# Fitting a minibinder to a DUF1569 protein

The surface this binder covers, on a DUF1569 domain-containing protein from Chitinophagaceae, combines a greasy helical stretch, loops of mixed polarity, and an aromatic pocket beside a cluster of histidines.

Target sequence: MQNLFQPESATGIVMRIARLKPAAKALWGKMNAAQMLAHCKAPLEVALGDRILKHSFIGWLFGKLAKKKMLKEPPFQHNLPTDGSFVVKDERVFSDEQEQLFTLIKRFAEADPQTIAARVHPFFGKMTIDEWGILQWKHLDHHLRQFGV

The starting binder, with 63 residues and three helices: SYEEMLRLAREYLRERFGEDSEEAFREFLRFAEEYLRRHGKEGSRDPADLKEAFAEFIVGLWQ

Modelled complex:
């Protein structure tokens, strides 16, 4: 399983982002390429502590099962509703978003994994270092597939 | 129970969506119906089946 803490995995993601063209069209969903890049920043910001999402007290009842599904499933299913705080509908500048996303991926890959894993995920609960790395890779992979890269 | 599982799912969505939680809950119900159909459990009233559907919906919220 690919893991964004691993240099080979992170390099692969960066190269795929670099191949993305501003005019690339989504194979599913409504975002354009720049909006997708902006959207992809949010999960990295959560991991790095730059973005804080509310935790649900009730969510711990479902979080372990949701984590299990996230870790076991092939690429995420298409066209599922997303958290409102992750929705991007405004105009974005492709080159700016691409550069910001590269910076966040670099920060994630260079971060102390223990510091990241000390955070409790707002949806999935406590996660190991490997689980955090797998989650971030799968999310990026999902949206890159969405745009054919 | 099935009814209690629905109440918990609704409350979870209220915590995450606030004023938009009723729309999110309707989206979950539509998702759950399709999810159960795809898994051969159309019309199930088993709370475990509903929990499985909601867990998958939560994975989707992260996307």
């Amino acid at each position: 399983m690919q893991n964004l803490f691993q240099p080979e995995s992170a390099t692969g993601i960066v190269m795929r982002i670099a191949r993305l063209k501003p005019a690339a069209k989504a194979l599913w969903g409504k975002m354009n390429a720049a909006q997708m890049l902006a959207h992809c920043k949010a999960p990295l910001e959560v991991a790095l502590g730059d973005r804080i999402l509310k935790h649900s007290f009730i969510g711990w009842l479902f979080g372990k099962l949701a984590k299990k599904k996230m870790l076991k499933e092939p690429p995420f299913q298409h066209n599922l509703p997303t958290d409102g705080s992750f929705v991007v509908k405004d105009e974005r500048v492709f080159s700016d978003e691409q550069e910001q996303l590269f910076t966040l991926i670099k920060r994630f890959a260079e971060a102390d994994p223990q510091t990241i894993a000390a955070r409790v995920h707002p949806f999935f609960g406590k996660m190991t270092i490997d689980e955090w790395g797998i989650l971030q890779w799968k999310h990026l992979d999902h949206h890159l597939r969405q745009f054919g890269v | 129970s099935y009814e209690e599982m629905l109440r918990l799912a609704r409350e979870y969505l209220r915590e995450r969506f606030g004023e938009d939680s009723e729309e999110a809950f309707r989206e979950f119900l539509r998702f759950a119906e399709e999810y159960l159909r795809r898994h051969g459990k159309e019309g199930s009233r088993d709370p475990a089946d509903l929990k499985e559907a909601f867990a998958e919906f939560i994975v989707g919220l992260w996307q």

All structures and binding effects here are computed, and would need experiments to confirm them. Each step swaps binder residues in the running best, and only improvements are carried forward.

## 1. F17Y, A55L, L61F

Problem: Binder Phe17 grazes the target's Thr82 loop, Ala55 meets target Leu65, Ala66 and Lys69, and binder Leu61 touches target Phe123. What happens to binding with F17Y, A55L and L61F?

Solution: Predicted binding gets weaker, and no reliable pose emerges. All three side chains grow, so crowding is a possible cause.

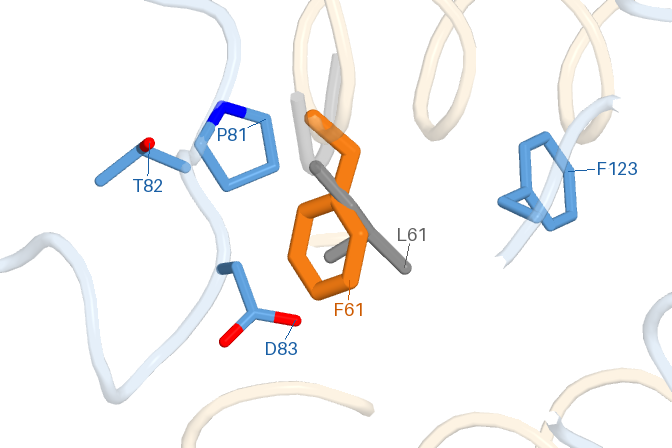
L61F is shown with the old side chain gray, the new one orange, and target residues including Asp83 and Phe123 blue. Throughout, dashed lines are the polar contacts of just the one model drawn; the text goes by what most predictions agree on, which may be fewer bonds.

## 2. Y12I, E27F, Q63V

Problem: Binder Tyr12 rests on target Ile58, Glu27 on target Pro81, and the terminal Gln63 hydrogen-bonds to target His142. Does the Y12I, E27F, Q63V variant bind less or more avidly?

Solution: Less avidly, by prediction. Without a dependable structure, the contacts cannot say why.

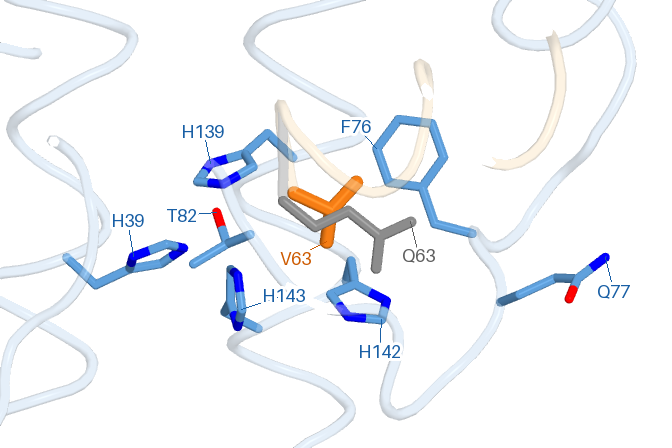
Q63V is shown among target His39, Phe76, His142 and His143.

## 3. F17M, E27F, K51R

Problem: Binder Phe17 and Glu27 border the target's Thr82 loop, while Lys51, on binder helix 3, lies against target Phe62 and Leu65. Do F17M, E27F and K51R compromise recognition?

Solution: No, predicted recognition is about the same, so the starting design stays. Met17 contacts target Thr82 and Asp83, Phe27 covers target Leu80 and Pro81, and Arg51 hydrogen-bonds to the target's Leu61 backbone. Extra contacts do not guarantee a gain.

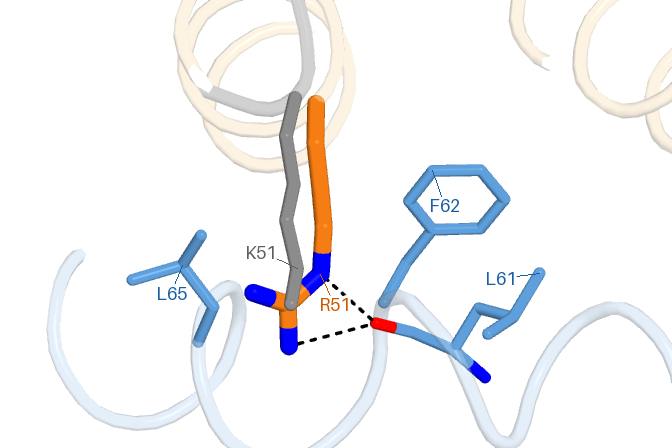
K51R is shown beside target Leu61, Phe62 and Leu65.

## 4. Y12L, R16K, A53E, W62Y

Problem: Binder Trp62 fills the target's aromatic pocket, Arg16 forms a salt bridge with target Asp83, Tyr12 touches target Ile58, and Ala53 has no steady partner. What's the verdict on Y12L, R16K, A53E and W62Y?

Solution: Unfavorable: much weaker predicted binding, with no settled pose. Tyrosine may underfill the pocket, and lysine may not reproduce arginine's spread of hydrogen bonds.

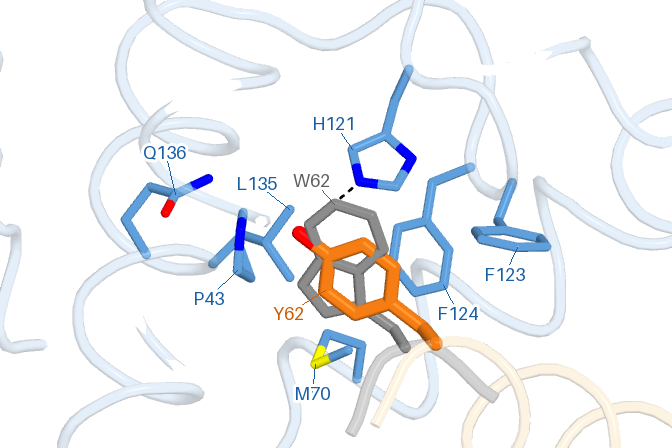
W62Y is shown among target Pro43, His121, Phe123 and Phe124.

## 5. R16D, E27F, E52L, F54L

Problem: Binder Arg16 and Glu52 pair with target Asp83 and Lys69 respectively; binder Glu27 and Phe54 touch target Pro81 and Phe62. What happens with R16D, E27F, E52L and F54L?

Solution: Modelled binding gets far weaker, and the binder's placement is uncertain. The swaps remove the binder's half of both charge pairs, and Asp16 probably repels target Asp83.

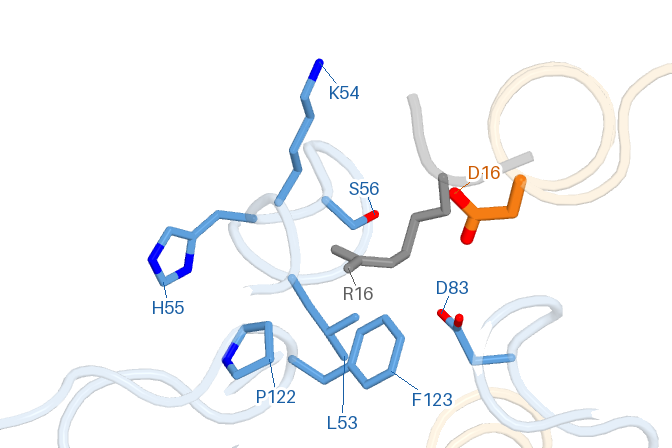
R16D is shown near target Lys54, Asp83 and Phe123.

## 6. E15I, E52L, F54W

Problem: Binder Glu15 hydrogen-bonds to target Ser56, Glu52 pairs with target Lys69, and Phe54 meets target Phe62. With E15I, E52L and F54W, is binding less or more avid?

Solution: Far less avid, the prediction says, offering no trustworthy pose. Lost polar partners or tryptophan's bulk could be responsible.

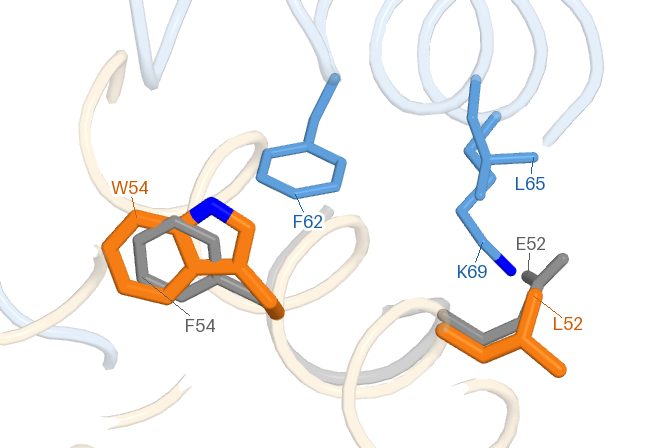
E52L and F54W are shown against target Phe62, Leu65 and Lys69.

## 7. R16K, W62Y, Q63I

Problem: Binder Arg16 holds target Asp83 and the Lys54 backbone, Trp62 occupies the pocket, and Gln63 bonds to target His142. Do R16K, W62Y and Q63I compromise recognition?

Solution: Yes, predicted recognition suffers, and no clear complex forms. R16K and W62Y also appear in step 4, which casts suspicion on the pair without separating them.

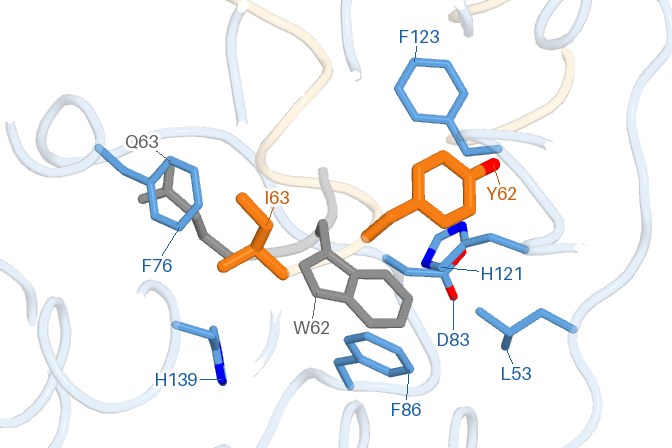
W62Y and Q63I are shown with target Phe76, Phe86, Phe123 and His139.

## 8. E11F, R16A, K51F

Problem: Binder Glu11 leans on target Ile58, Arg16 pairs with target Asp83, and Lys51 lies along target Phe62 and Leu65. What's the verdict on E11F, R16A and K51F?

Solution: Unfavorable: computed binding drops sharply, with no convincing pose. Alanine cannot make arginine's salt bridge, a likely cost, though the new rings may contribute.

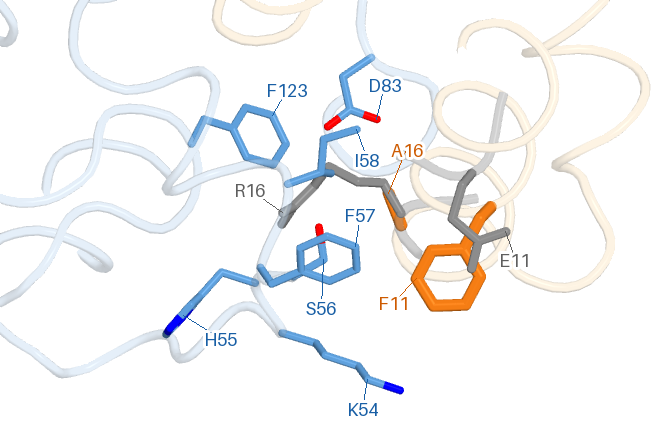
R16A and E11F are shown near target Lys54, Ile58 and Asp83.

## 9. F17Q, K51R, F54M

Problem: Binder Phe17 only brushes the loop around target Asp83, while binder Lys51 and Phe54 both touch target Phe62. What happens if we go with F17Q, K51R and F54M?

Solution: Predicted binding improves, making this the running best. Gln17 hydrogen-bonds to target Asp83, Arg51 reaches the target's Leu61 backbone, and Met54 stays on target Phe62, now joined by binder Tyr12. The added hydrogen bonds and flexible methionine may improve the fit, though step 3 shows that including K51R is not always enough.

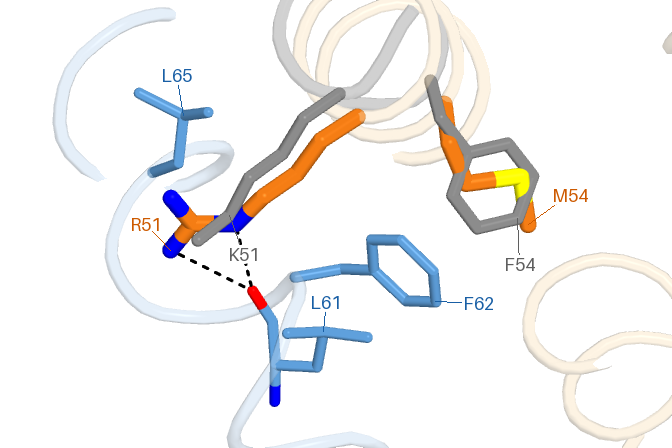
K51R and F54M are shown beside target Leu61, Phe62 and Leu65.

## 10. Y12I, E15V, E27F, Q63V

Problem: Binder Tyr12 and Glu15 contact the stretch around target Ser56, Glu27 skims target Pro81, and Gln63 bonds to target His142. Does the Y12I, E15V, E27F, Q63V variant bind less or more avidly than the running best?

Solution: More avidly, by prediction, and all four swaps stay. Ile12 sits on target Ile58 and Phe62, Val15 on target Ser56, and Phe27 on target Leu80 and Pro81. Val63 touches target Phe76 while its backbone bonds to target His39, His139 and His143.

Nonpolar side chains plausibly suit these largely greasy patches. Yet three of these swaps lose together in step 2, so E15V, the step 9 changes, or both apparently alter their effect.

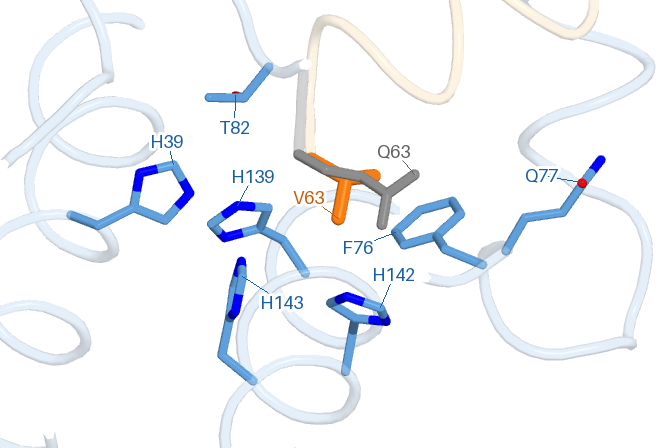
Q63V is shown with target His39, Phe76, His139 and His143.

## 11. F31R, R51Y, G60S, L61F

Problem: Binder Phe31 rests on target Leu80, with binder Gly60 nearby. Arg51 bonds to the target backbone, and binder Leu61 touches target Phe123. Do F31R, R51Y, G60S and L61F compromise recognition?

Solution: Yes, predicted recognition is badly compromised. Arg31 bonds to target Gln77 and Ser60 to the target's Pro81 backbone, while Tyr51 and Phe61 retain their predecessors' contacts. However, binder Met5 and Ile58 lose target Phe62 and Phe123 respectively, suggesting that the swaps disturb nonpolar packing elsewhere.

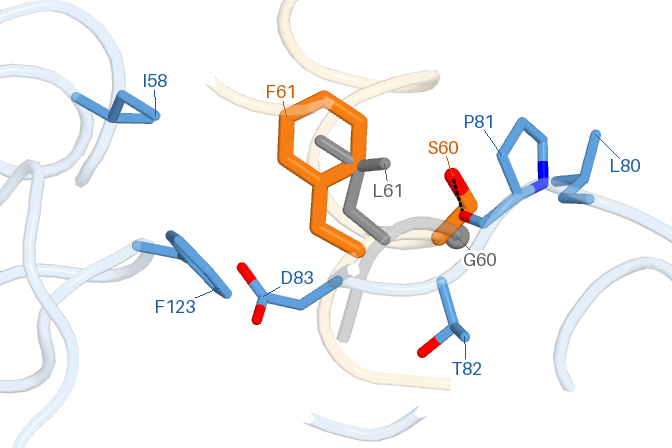
L61F and G60S are shown with target Leu80, Pro81 and Phe123.

## 12. L8D, V15R, Q17T

Problem: Along binder helix 1, Leu8 touches target Leu61, Val15 meets target Ser56, and Gln17 now bonds to the target's Thr82 backbone. What's the verdict on L8D, V15R and Q17T?

Solution: Unfavorable: far weaker predicted binding, without a reliable pose. Placing aspartate's charge against a greasy surface is a plausible penalty.

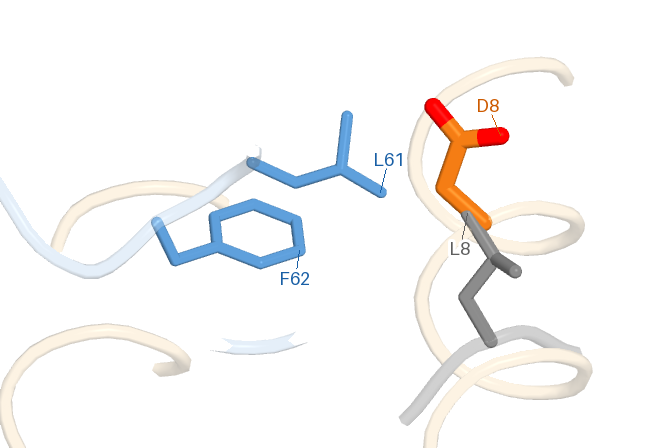
L8D is shown beside target Leu61 and Phe62.

## 13. V15K, Q17D, F27I, V63M

Problem: Binder Val15, Gln17, Phe27 and Val63 contact target Ser56, Thr82, Leu80 and Phe76 respectively. What happens with V15K, Q17D, F27I and V63M?

Solution: Computed binding gets much weaker. Met63 reaches target Met70, but Lys15 and Asp17 find no steady partners, and Ile27 loses target Leu80. Binder Arg16 also loses its bonds to the target backbone at Lys54 and Gly84, so this end of helix 1 probably loosens.

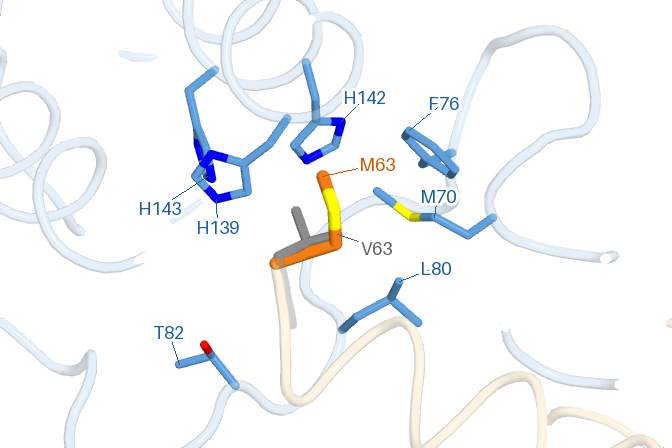
V63M is shown among target Met70, Phe76 and His139.

## 14. E52Y, L61K, V63H

Problem: Binder Glu52 pairs with target Lys69, binder Leu61 touches target Phe123, and Val63 sits by the target's histidines. With E52Y, L61K and V63H, is binding less or more avid?

Solution: Much less avid in the prediction, which leaves the pose unresolved. Removing a salt bridge and putting charge into a nonpolar contact could both hurt.

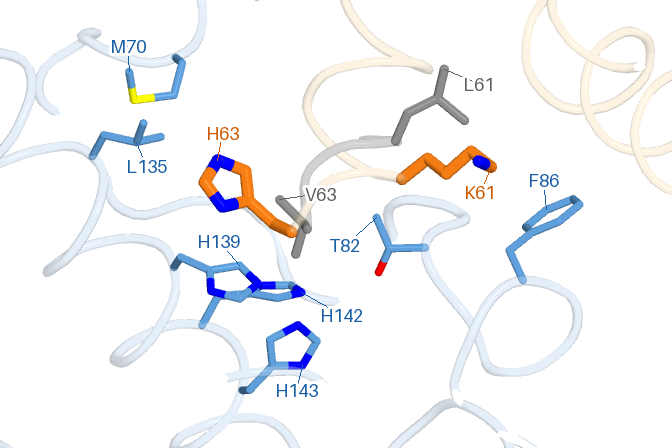
V63H and L61K are shown with target Thr82, Phe86, His139 and His142.

## 15. A9V, E11A, Q17M

Problem: Binder Ala9 and Glu11 now have no lasting target contact, and Gln17 bonds to the target's Thr82 backbone. Do A9V, E11A and Q17M compromise recognition?

Solution: No, predicted recognition improves, and this becomes the running best. Met17 lies against target Thr82 and Asp83, and binder Ile58 regains target Ala66, although binder Val59 loses it. Val9 and Ala11 remain off the interface. Better loop packing or an indirect effect on helix 1 might explain the gain; the contacts do not settle it.

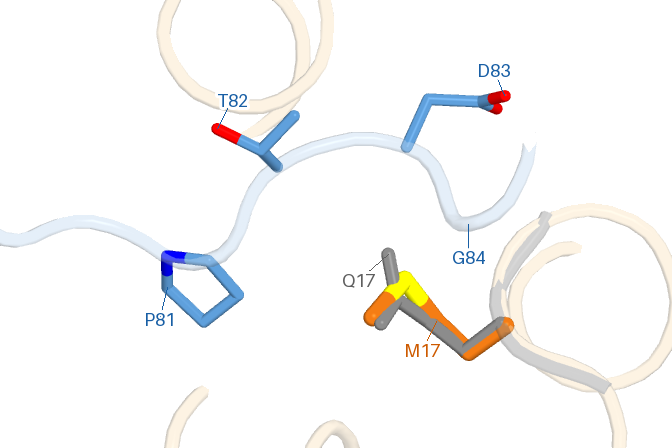
Q17M is shown along target Pro81, Thr82, Asp83 and Gly84.

## 16. L8W, E52Q, V63Q

Problem: Binder Leu8 touches target Leu61 and Phe62, Glu52 pairs with target Lys69, and Val63 meets target Phe76 and His139. What's the verdict on L8W, E52Q and V63Q?

Solution: Unfavorable: weaker predicted binding. Trp8 trades target Phe62 for Phe57, and Gln52 makes a hydrogen bond in place of the salt bridge. Gln63 adds bonds to target Gln77 and His142, apparently without compensating.

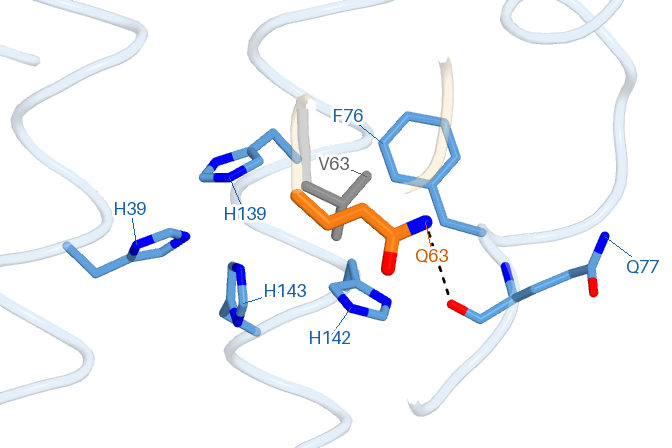
V63Q is shown with target Phe76, Gln77 and His142.

## 17. R16Y, F27M, I58L, W62V

Problem: Binder Arg16, Ile58 and Trp62 all converge on target Phe123, while Phe27 covers target Leu80 and Pro81. What happens with R16Y, F27M, I58L and W62V?

Solution: Modelled binding falls steeply, and no firm pose remains. Valine probably leaves much of the aromatic pocket empty, and tyrosine cannot replace the charge pairing with target Asp83.

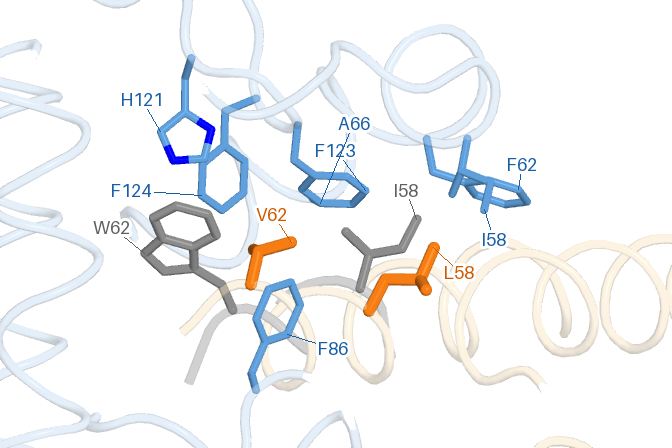
W62V and I58L are shown among target Phe62, Phe86, Phe123 and Phe124.

## 18. R16S, R51K, F57W, I58R

Problem: Binder Arg16 pairs with target Asp83, and Arg51 bonds to the target's Leu61 backbone. Binder Phe57 touches target Pro81, and binder Ile58 nestles against target Phe62 and Phe123. Does the R16S, R51K, F57W, I58R variant bind less or more avidly?

Solution: Far less avidly, by prediction, with no dependable placement. Arginine at position 58 would likely bury a charge among nonpolar groups, while serine gives up the salt bridge.

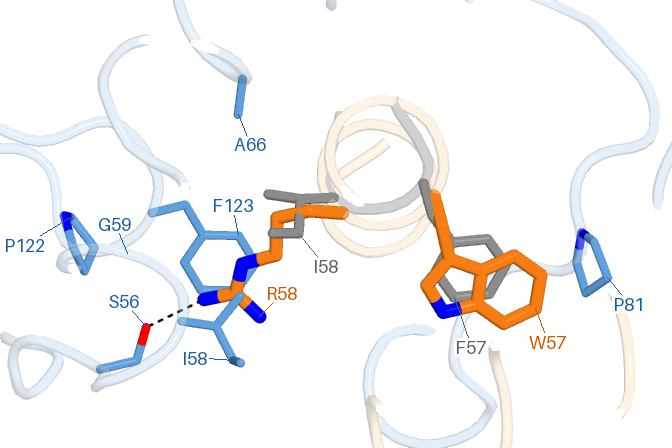
I58R and F57W are shown near target Ile58, Pro81 and Phe123.

## 19. F27Y, R51K, V63H

Problem: Binder Phe27 covers target Leu80 and Pro81, Arg51 bonds to the target's Leu61 backbone, and Val63 adjoins the target's histidines. Do F27Y, R51K and V63H compromise recognition?

Solution: Yes, predicted recognition suffers greatly. Lys51 keeps the backbone bond and His63 reaches target Met70, but Tyr27 loses target Leu80. Binder Leu61 and Trp62 lose target Phe123 and Pro122 respectively, hinting that histidine shifts the end of helix 3.

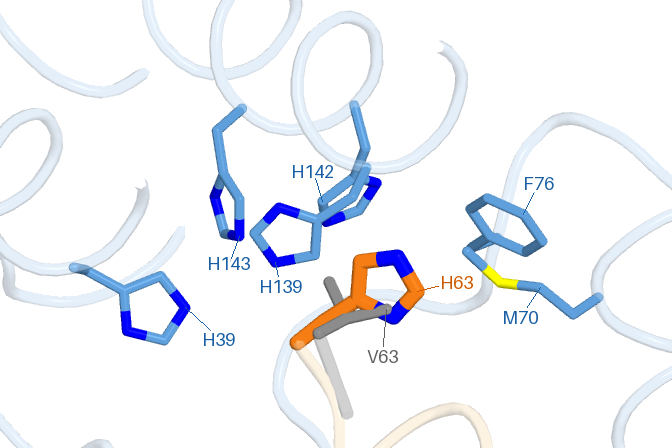
V63H is shown among target Met70, Phe76, His139 and His142.

## What this target wants

The overall best is the step 15 design, predicted to bind far better than the start: SYEEMLRLVRAILRVRMGEDSEEAFRFFLRFAEEYLRRHGKEGSRDPADLREAMAEFIVGLWV

Relative to the start, it carries A9V, E11A, Y12I, E15V, F17M, E27F, K51R, F54M and Q63V.

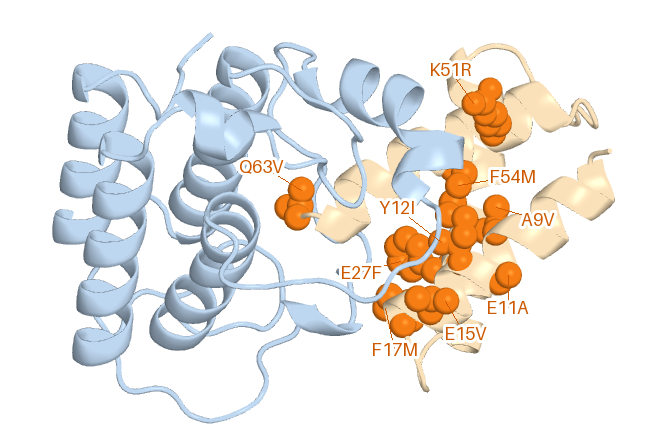
The final complex is shown with the target pale blue, the binder pale orange, and side chains that differ from the start as orange spheres.

The predictions favor keeping binder Trp62 in the aromatic pocket, Arg16 against target Asp83 and nearby backbone, Glu52 opposite target Lys69, and binder Leu61 beside target Phe123. Every variant replacing one of these fares worse, although swaps always come in groups, so individual roles are inferred.

Around that core, they favor nonpolar side chains of moderate size: binder Leu8, Ile12, Met54 and Ile58 around target Phe62, and binder Val15 at target Ser56. Binder Phe27 and Met17 cover the target loop from Leu80 to Asp83, and binder Arg51 donates a hydrogen bond to the target backbone. At the binder's terminus, the backbone engages the target's histidines, and compact valine suits the final setting.

The predictions argue against charges at binder positions 8, 58 and 61, smaller residues at 62, and extra bulk at 61 or 63. They also favor judging each swap in context, since a new contact can come at the expense of packing elsewhere.